# An antibody interface with a DUF424 protein, residue by residue

A glutamate on one of the target's helices stood out at this site, where it met arginine, leucine and tyrosine side chains of the starting antibody Fv. The target was a DUF424 domain-containing protein from Sulfolobaceae. The structures and binding effects described here were computed by a prediction model, so they are plausible estimates rather than measurements.

Target sequence: MKVSLNIIRREGYVFVNICEPELIGKTFKEGEVNLVINKEFYEGQEVSLDYAFSLLDEANVVSIVGNKIIEEAVKRGFLKEEGVISIQGVKFAQIYNM

Starting design: VH: QVQLQESGPGLVKPSETLSLTCTVSGFPDSPLIIHWVRQAPGKGLEWLGVIYGSGKSNYNTPFTSRLTISVDTSKNQFSLKLSSVTAADTAVYYCARERLGYFEHWGQGTLVTVSS VL: EIVLTQSPDFQSVTPKEKVTITCRASQSLNNKLHWYQQKPDQSPKLLIKHATTLHSGIPSRFSGSGSGTDFTLTINSLEAEDAATYYCQQSYSLPLTFGQGTKLEIK

A model of the two together, with the target as the first chain:
């Protein structure tokens, strides 16, 4: 599968943002919690899932949005189920390698 | 196999525009983050700028008024234009592909000489 | 702009010796420092990424150490083919910068 990959560098931190392309630009709300899938953060080049996953240990912060991506990341052991947030049925997680 | 190849005129007259192309192949499903780096004869490496496949770019400060880096994503071609050149712009010009801050792949480089 | 200062500028070395090249940064880089080898008339070749990680296909005689402001490239048993110029490069912030280079020659 193809995913959107956006890489941002700020002050020596590398942010890797991985998103299912169809979710970019949407907002999901559940009570007082908003998941805003900002184009500036998430819109990038479409890449293979395997390539995106090869970056998870090298980036300082990884943000992942999308049910298919997160389910595969949990299956492969990159994420624990306890670290996944669901808002209106859309899964989100972060990895910190500080 | 990932390959980067620089192409363009080897000789440019002073005050004219230096124009180079970097053609990238072998990247079917990975991002293209392309940097331009130059090296004057017998000197060290100088970073010029970066461009992403989205078309976003950043330039090294001394070059912001003269440098344009662009991309044609349909052809995986990255262009460099440096205007108002002088002899100080004589160098080997490299394009290089970034992976999280380091340059994993480099082109062979192309020498550009600025001379009358 | 982050200045990288390499030491020495030049070193004449005997094969099988241990060689140490240093790179000092004008500010902390955490581990965002990388090392390259460049032979005459060739493009640079990545050796070490993120200060200490050996790039795939690079001989194990090469190693990197350090963090923050002080970084070291070590060649544990120099071979004749290691005669080259070595550069450090930071990716902590734009503009990306390189050290001035360290040229190694074989005695």

Residues are numbered sequentially along each chain, not by an antibody scheme. Every round began from the best design so far and was compared with it.

## CDR-H1 and CDR-L1

Round 1 changed heavy-chain serine 30 to aspartate, where the serine rested against target Tyr51 on the helix. Predicted binding was essentially unchanged, and serine stayed. Aspartate met the same ring, apparently gaining nothing from its charge, while some nearby contacts disappeared, including a backbone hydrogen bond with target Ser48.

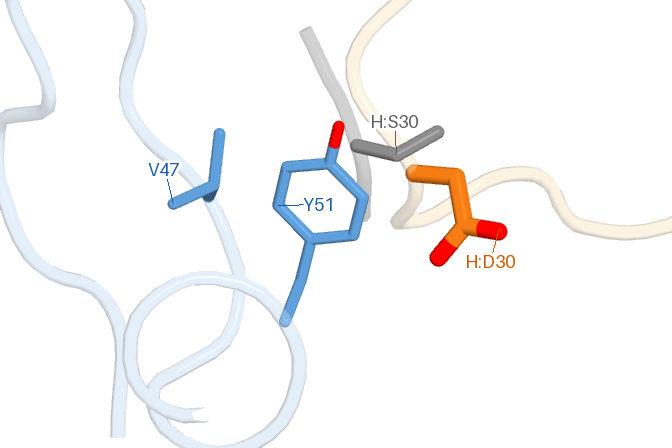
Heavy-chain serine 30 (gray) to aspartate (orange), with target Val47 and Tyr51 in blue. The close-ups each come from a single predicted structure, whose polar contacts are dashed; the text goes by what most predictions agree on, which may be fewer bonds.

Round 2 combined heavy-chain aspartate 29 to glycine, heavy-chain serine 30 to glutamate and light-chain asparagine 30 to leucine. The aspartate had formed a salt bridge with target Lys2 and a backbone hydrogen bond with target Ser48. The serine had touched target Tyr51, and the asparagine had no consistent partner.

The variant ranked better, and all three replacements were carried forward. Glycine lost the salt bridge but kept the backbone bond, glutamate lay against Tyr51, and leucine reached target Gly12 and Tyr13. That added nonpolar contact may have helped, but no replacement could be credited individually.

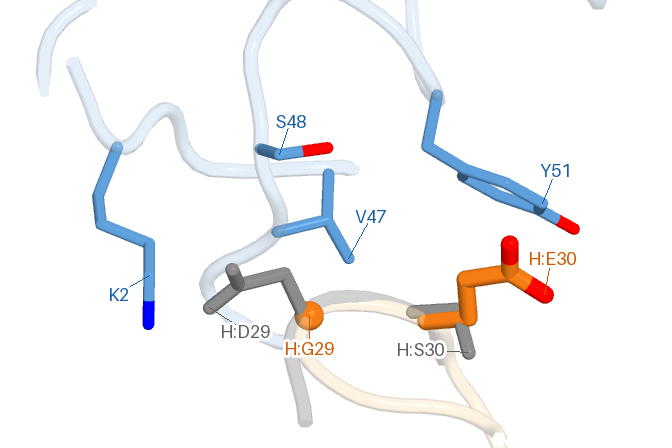
Heavy-chain aspartate 29 to glycine and serine 30 to glutamate, with target Lys2, Val47, Ser48 and Tyr51.

## CDR-H3 and CDR-H2

In round 3, heavy-chain tyrosine 102 to phenylalanine altered a residue that leaned on target Glu58 and hydrogen-bonded to it. Predicted binding was sharply reduced, so tyrosine remained. The model could no longer place the antibody reliably. Phenylalanine lacks only the hydroxyl, which suggested that donating a hydrogen bond to the carboxylate mattered.

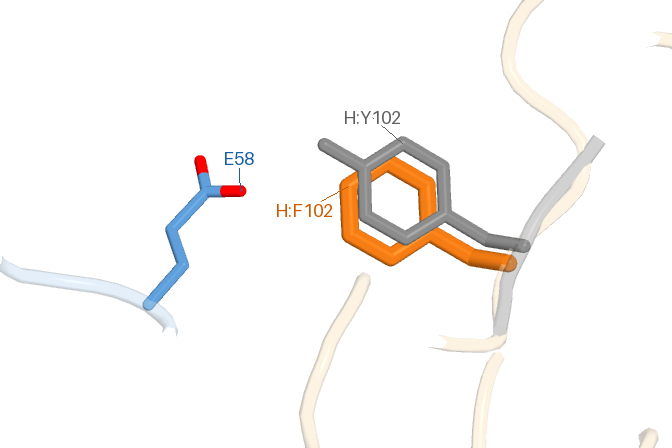
Heavy-chain tyrosine 102 to phenylalanine, with target Glu58.

Round 4 tried heavy-chain arginine 99 to tyrosine. The arginine had made a salt bridge with target Glu58 and hydrogen bonds to the side chain and backbone of target Ser54. This variant ranked far worse and was dropped. Its binding geometry was uncertain, plausibly because a neutral ring could not reproduce arginine's charge and spread of donors.

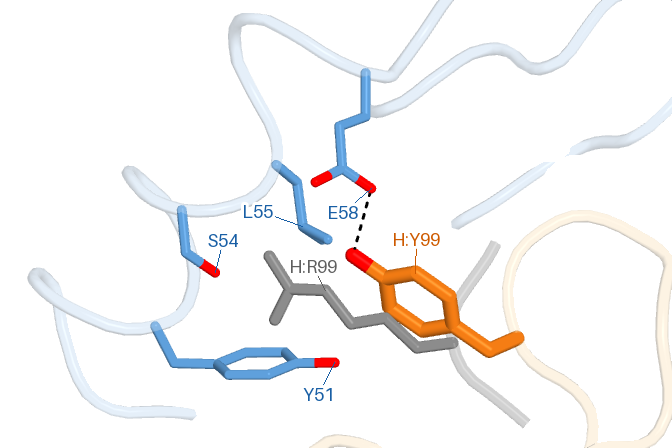
Heavy-chain arginine 99 to tyrosine, with target Tyr51, Ser54, Leu55 and Glu58.

Round 5 changed heavy-chain serine 54 to asparagine, at a CDR-H2 position without lasting target contact. Predicted binding improved, and this became the best design so far. Asparagine had no stable partner either, although heavy-chain Gly29 gained further hydrogen bonding to target Ser48 and heavy-chain Pro31 settled against target Gln45. Direct contacts did not explain the gain, which may have come through loop shape.

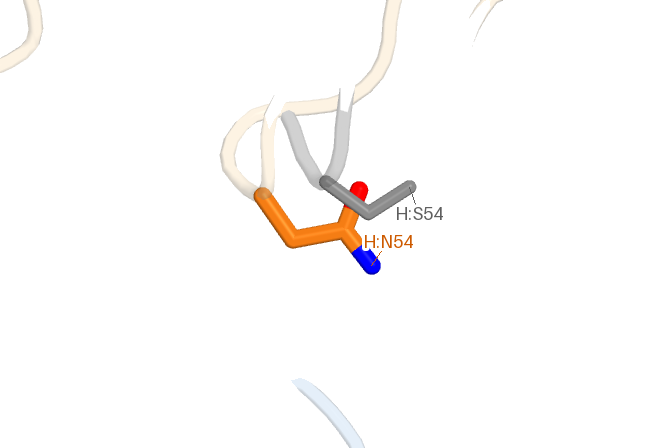
Heavy-chain serine 54 to asparagine, with no target residue near enough to draw.

Round 6 returned to the partner of target Ser54 and Glu58, with heavy-chain arginine 99 to phenylalanine. The variant was expected to be a much weaker binder and was set aside. No dependable complex emerged, probably because phenylalanine's side chain could supply neither the salt bridge nor the hydrogen bonds.

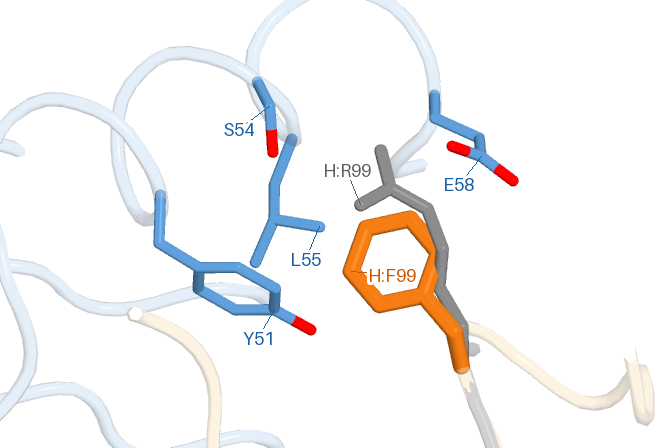
Heavy-chain arginine 99 to phenylalanine, laid onto the earlier design's pose, with target Tyr51, Ser54, Leu55 and Glu58.

## Loops facing the helix and strands

Round 7 made three heavy-chain replacements: proline 31 to phenylalanine, glutamate 98 to aspartate and arginine 99 to asparagine. On the target, the proline had touched Gln45, Val47 and Tyr51, the glutamate had paired with Arg9, and the arginine had held Ser54 and Glu58.

Together they were predicted to be very damaging, and none was kept. The antibody's position became uncertain. Added bulk at 31, shorter reach at 98 or lost charge at 99 could each have contributed.

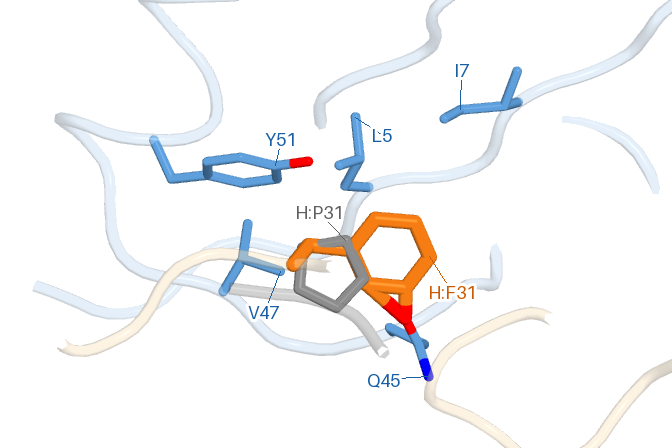
Heavy-chain proline 31 to phenylalanine, with target Leu5, Ile7, Gln45, Val47 and Tyr51.

Round 8 joined heavy-chain leucine 100 to tyrosine, heavy-chain tyrosine 102 to arginine and light-chain tyrosine 92 to phenylalanine in one variant. The leucine had nestled against target Ile7, Leu55 and Glu58, and heavy-chain Tyr102 had bonded to that glutamate. Light-chain Tyr92 had covered target Glu11 and Gly12, hydrogen-bonding to the backbone of Glu11.

The combination ranked far worse and was discarded. It gave no trustworthy arrangement from which to read contacts. Crowding and lost hydrogen bonds were both possible causes, but they could not be separated.

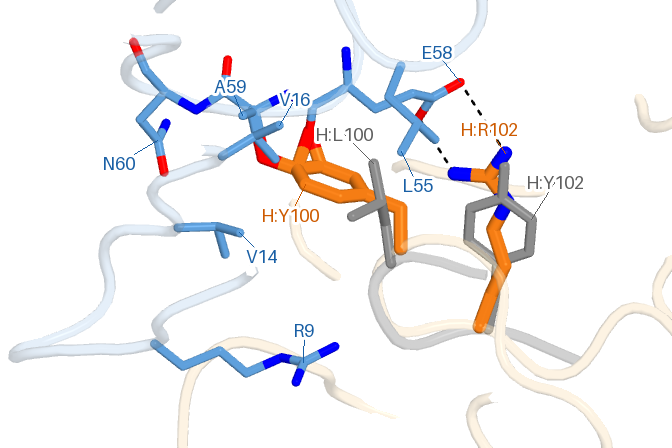
Heavy-chain leucine 100 to tyrosine and tyrosine 102 to arginine, with target Arg9, Val14, Val16, Leu55, Glu58, Ala59 and Asn60.

In round 9, heavy-chain arginine 97 to serine shortened a side chain that only grazed target Tyr51. The modelled interface deteriorated, and arginine was retained. Serine made no persistent contact, heavy-chain Gly29 lost a hydrogen bond to target Ser48, and light-chain His50 parted from target Glu58. The arginine may therefore have helped position the surrounding loops.

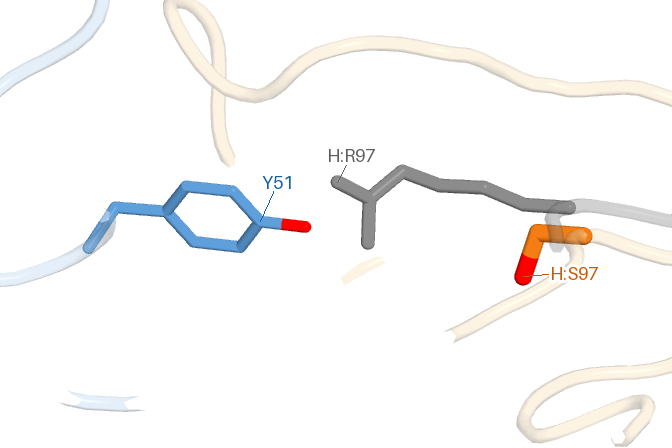
Heavy-chain arginine 97 to serine, with target Tyr51.

Round 10 changed heavy-chain leucine 100 to glycine, at the contact with target Ile7, Leu55 and Glu58. Predicted binding was greatly reduced, so leucine stayed. The model found no convincing fit. Glycine probably left a hydrophobic patch uncovered and may also have loosened CDR-H3.

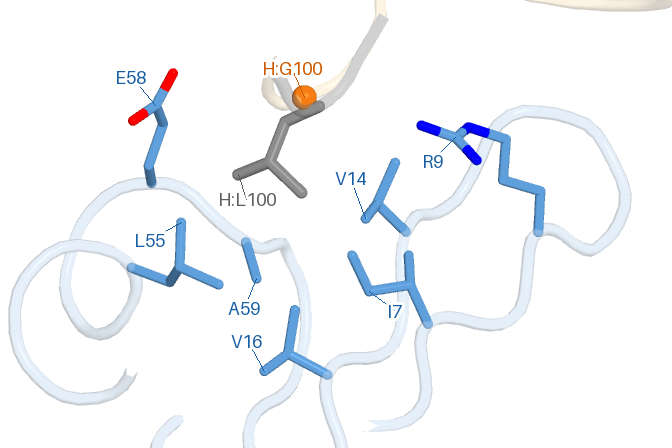
Heavy-chain leucine 100 to glycine, laid onto the earlier design's pose, with target Ile7, Arg9, Val14, Val16, Leu55, Glu58 and Ala59.

## Around target Glu58 and Asn60

Round 11 tried heavy-chain tyrosine 102 to alanine, where ring and hydroxyl had both engaged target Glu58. It ranked far worse and was not adopted. Alanine had no regular contact with the target, heavy-chain Leu100 left target Ile7, and light-chain His50 left Glu58. Taken with phenylalanine, this suggested that tyrosine supplied an important hydrogen bond and perhaps also braced its neighbors.

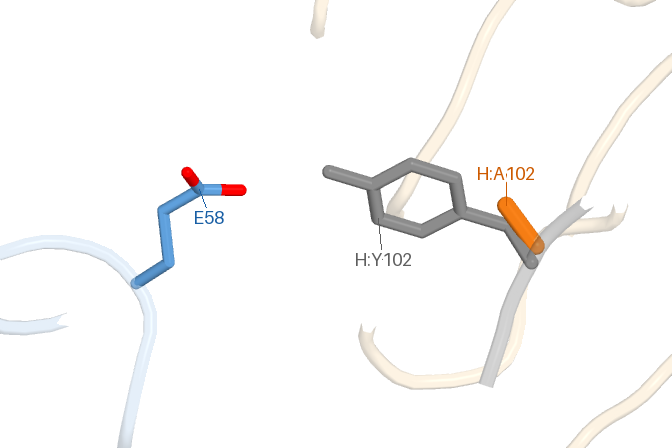
Heavy-chain tyrosine 102 to alanine, with target Glu58.

The replacement in round 12 was light-chain lysine 32 to glutamate. Lysine had hydrogen-bonded to target Asn60 and the backbone of target Gly12. The modelled interface deteriorated markedly, and lysine was kept. Glutamate touched Gly12 but made neither bond, while heavy-chain Tyr102 and light-chain His50 lost their packing against target Glu58. A carboxylate cannot stand in for a donor, and its charge may have been unwelcome near Glu58.

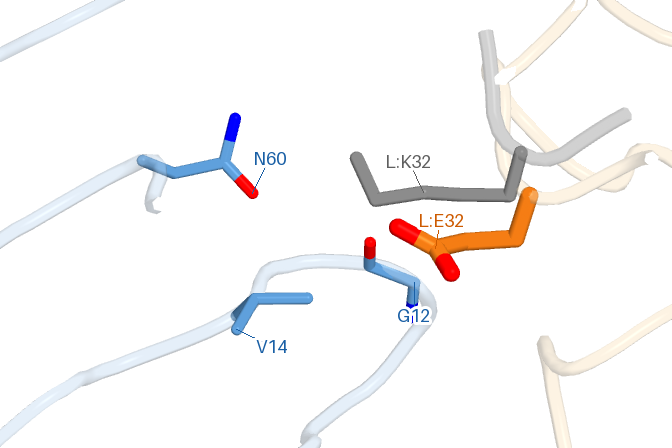
Light-chain lysine 32 to glutamate, with target Gly12, Val14 and Asn60.

## Along the target strand from Gln45 to Ser48

Round 13 changed heavy-chain proline 31 to alanine. The proline ring had lain against target Gln45, Val47 and Tyr51. Predicted binding improved greatly, making this the best design so far. Alanine touched only Tyr51, but heavy-chain Arg97 now hydrogen-bonded to that tyrosine and heavy-chain Arg99 pressed against target Leu55. A smaller, less constrained residue may have let CDR-H3 sit more closely on the helix.

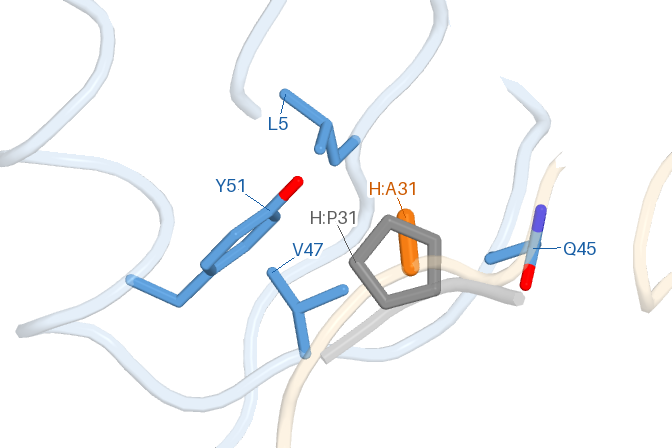
Heavy-chain proline 31 to alanine, with target Leu5, Gln45, Val47 and Tyr51.

Round 14 followed with heavy-chain alanine 31 to isoleucine, at the same contact with target Tyr51. This variant was expected to be a far weaker binder, and alanine remained. Isoleucine reached target Leu5 and Gln45 as well as Tyr51, and light-chain Lys49 gained a salt bridge with target Glu58. These added contacts did not explain the decline, though a preference for small size fitted every residue tried at position 31.

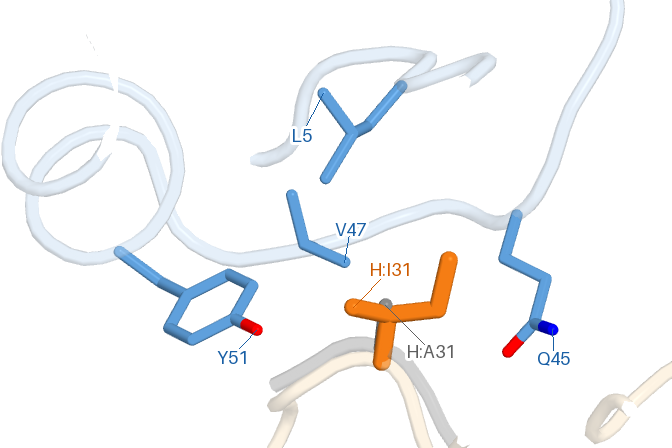
Heavy-chain alanine 31 to isoleucine, with target Leu5, Gln45, Val47 and Tyr51.

Round 15 tested heavy-chain lysine 56 to arginine, where lysine had no settled target partner. The replacement was predicted to be tolerated without clear gain and was not carried forward. Arginine merely brushed target Asn6 and Glu43, presumably too lightly to matter.

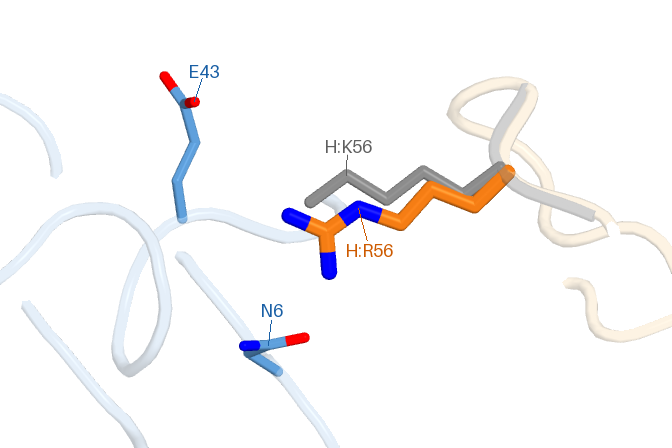
Heavy-chain lysine 56 to arginine, with target Asn6 and Glu43.

In round 16, heavy-chain glycine 53 to leucine added a side chain where glycine had just skimmed target Gln45. The variant ranked about the same, so glycine stayed. Leucine made fuller contact with Gln45, but covering a polar side chain with a nonpolar one probably offered little.

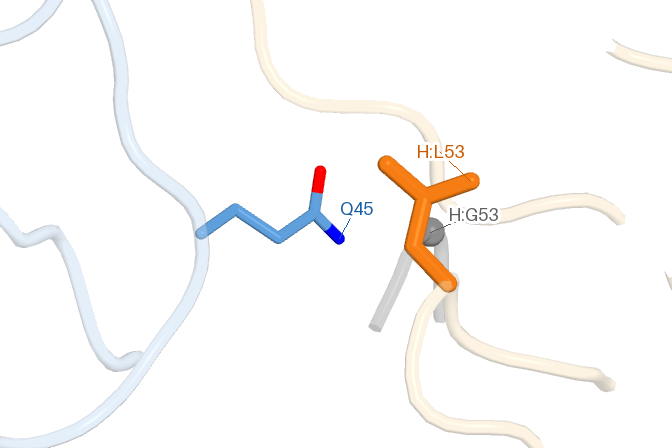
Heavy-chain glycine 53 to leucine, with target Gln45.

Round 17 changed heavy-chain glycine 29 to alanine, where the backbone had hydrogen-bonded with target Ser48. This was predicted to be highly damaging, and glycine was retained. The complex could not be modelled with confidence. The loop may by then have depended on glycine's flexibility or small size. Aspartate had fitted here in the starting design, however, so any such need probably depended on the neighboring residues.

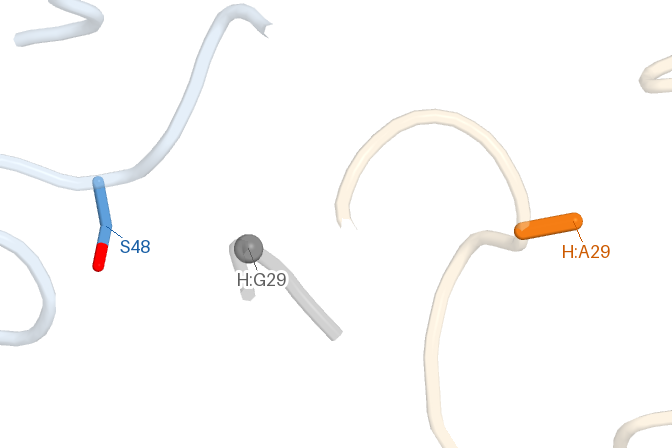
Heavy-chain glycine 29 to alanine, laid onto the earlier design's pose, with target Ser48.

## The whole interface

The best design overall came from round 13 and ranked far better than the start, with a confidently predicted interface. It carried heavy-chain Gly29, Glu30, Ala31 and Asn54, together with light-chain Leu30.

Final design: VH: QVQLQESGPGLVKPSETLSLTCTVSGFPGEALIIHWVRQAPGKGLEWLGVIYGNGKSNYNTPFTSRLTISVDTSKNQFSLKLSSVTAADTAVYYCARERLGYFEHWGQGTLVTVSS VL: EIVLTQSPDFQSVTPKEKVTITCRASQSLLNKLHWYQQKPDQSPKLLIKHATTLHSGIPSRFSGSGSGTDFTLTINSLEAEDAATYYCQQSYSLPLTFGQGTKLEIK

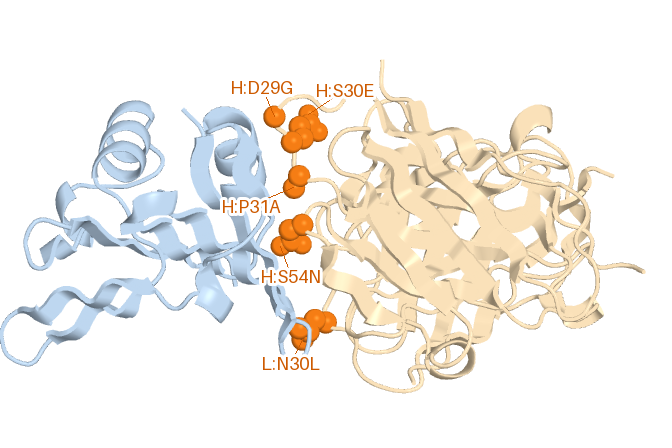
The final complex, with the target pale blue, the binder pale orange and side chains that differ from the start as orange spheres.

The predictions favored a binder centered on target Glu58. In the heavy chain, that meant a positively charged donor at 99, as arginine provided, a hydroxyl-bearing tyrosine at 102, and an aliphatic leucine at 100 over target Ile7 and Leu55. They also favored light-chain Lys32 as a donor to target Asn60 and heavy-chain Arg97 beside target Tyr51. Heavy-chain Glu98 paired with target Arg9, and light-chain Leu30 and Tyr92 covered the area around target Gly12, although none of these was tested alone.

Elsewhere in the heavy chain, the predictions preferred glycine at 29, alanine at 31 and, for unclear reasons, asparagine at 54, while the replacements at 53 and 56 made little difference. They disfavored aromatic rings at heavy-chain 99, loss of the side chain at 100 or the hydroxyl at 102, and a negative charge at light-chain 32. They also argued against bulk at heavy-chain 31, even when it added contacts.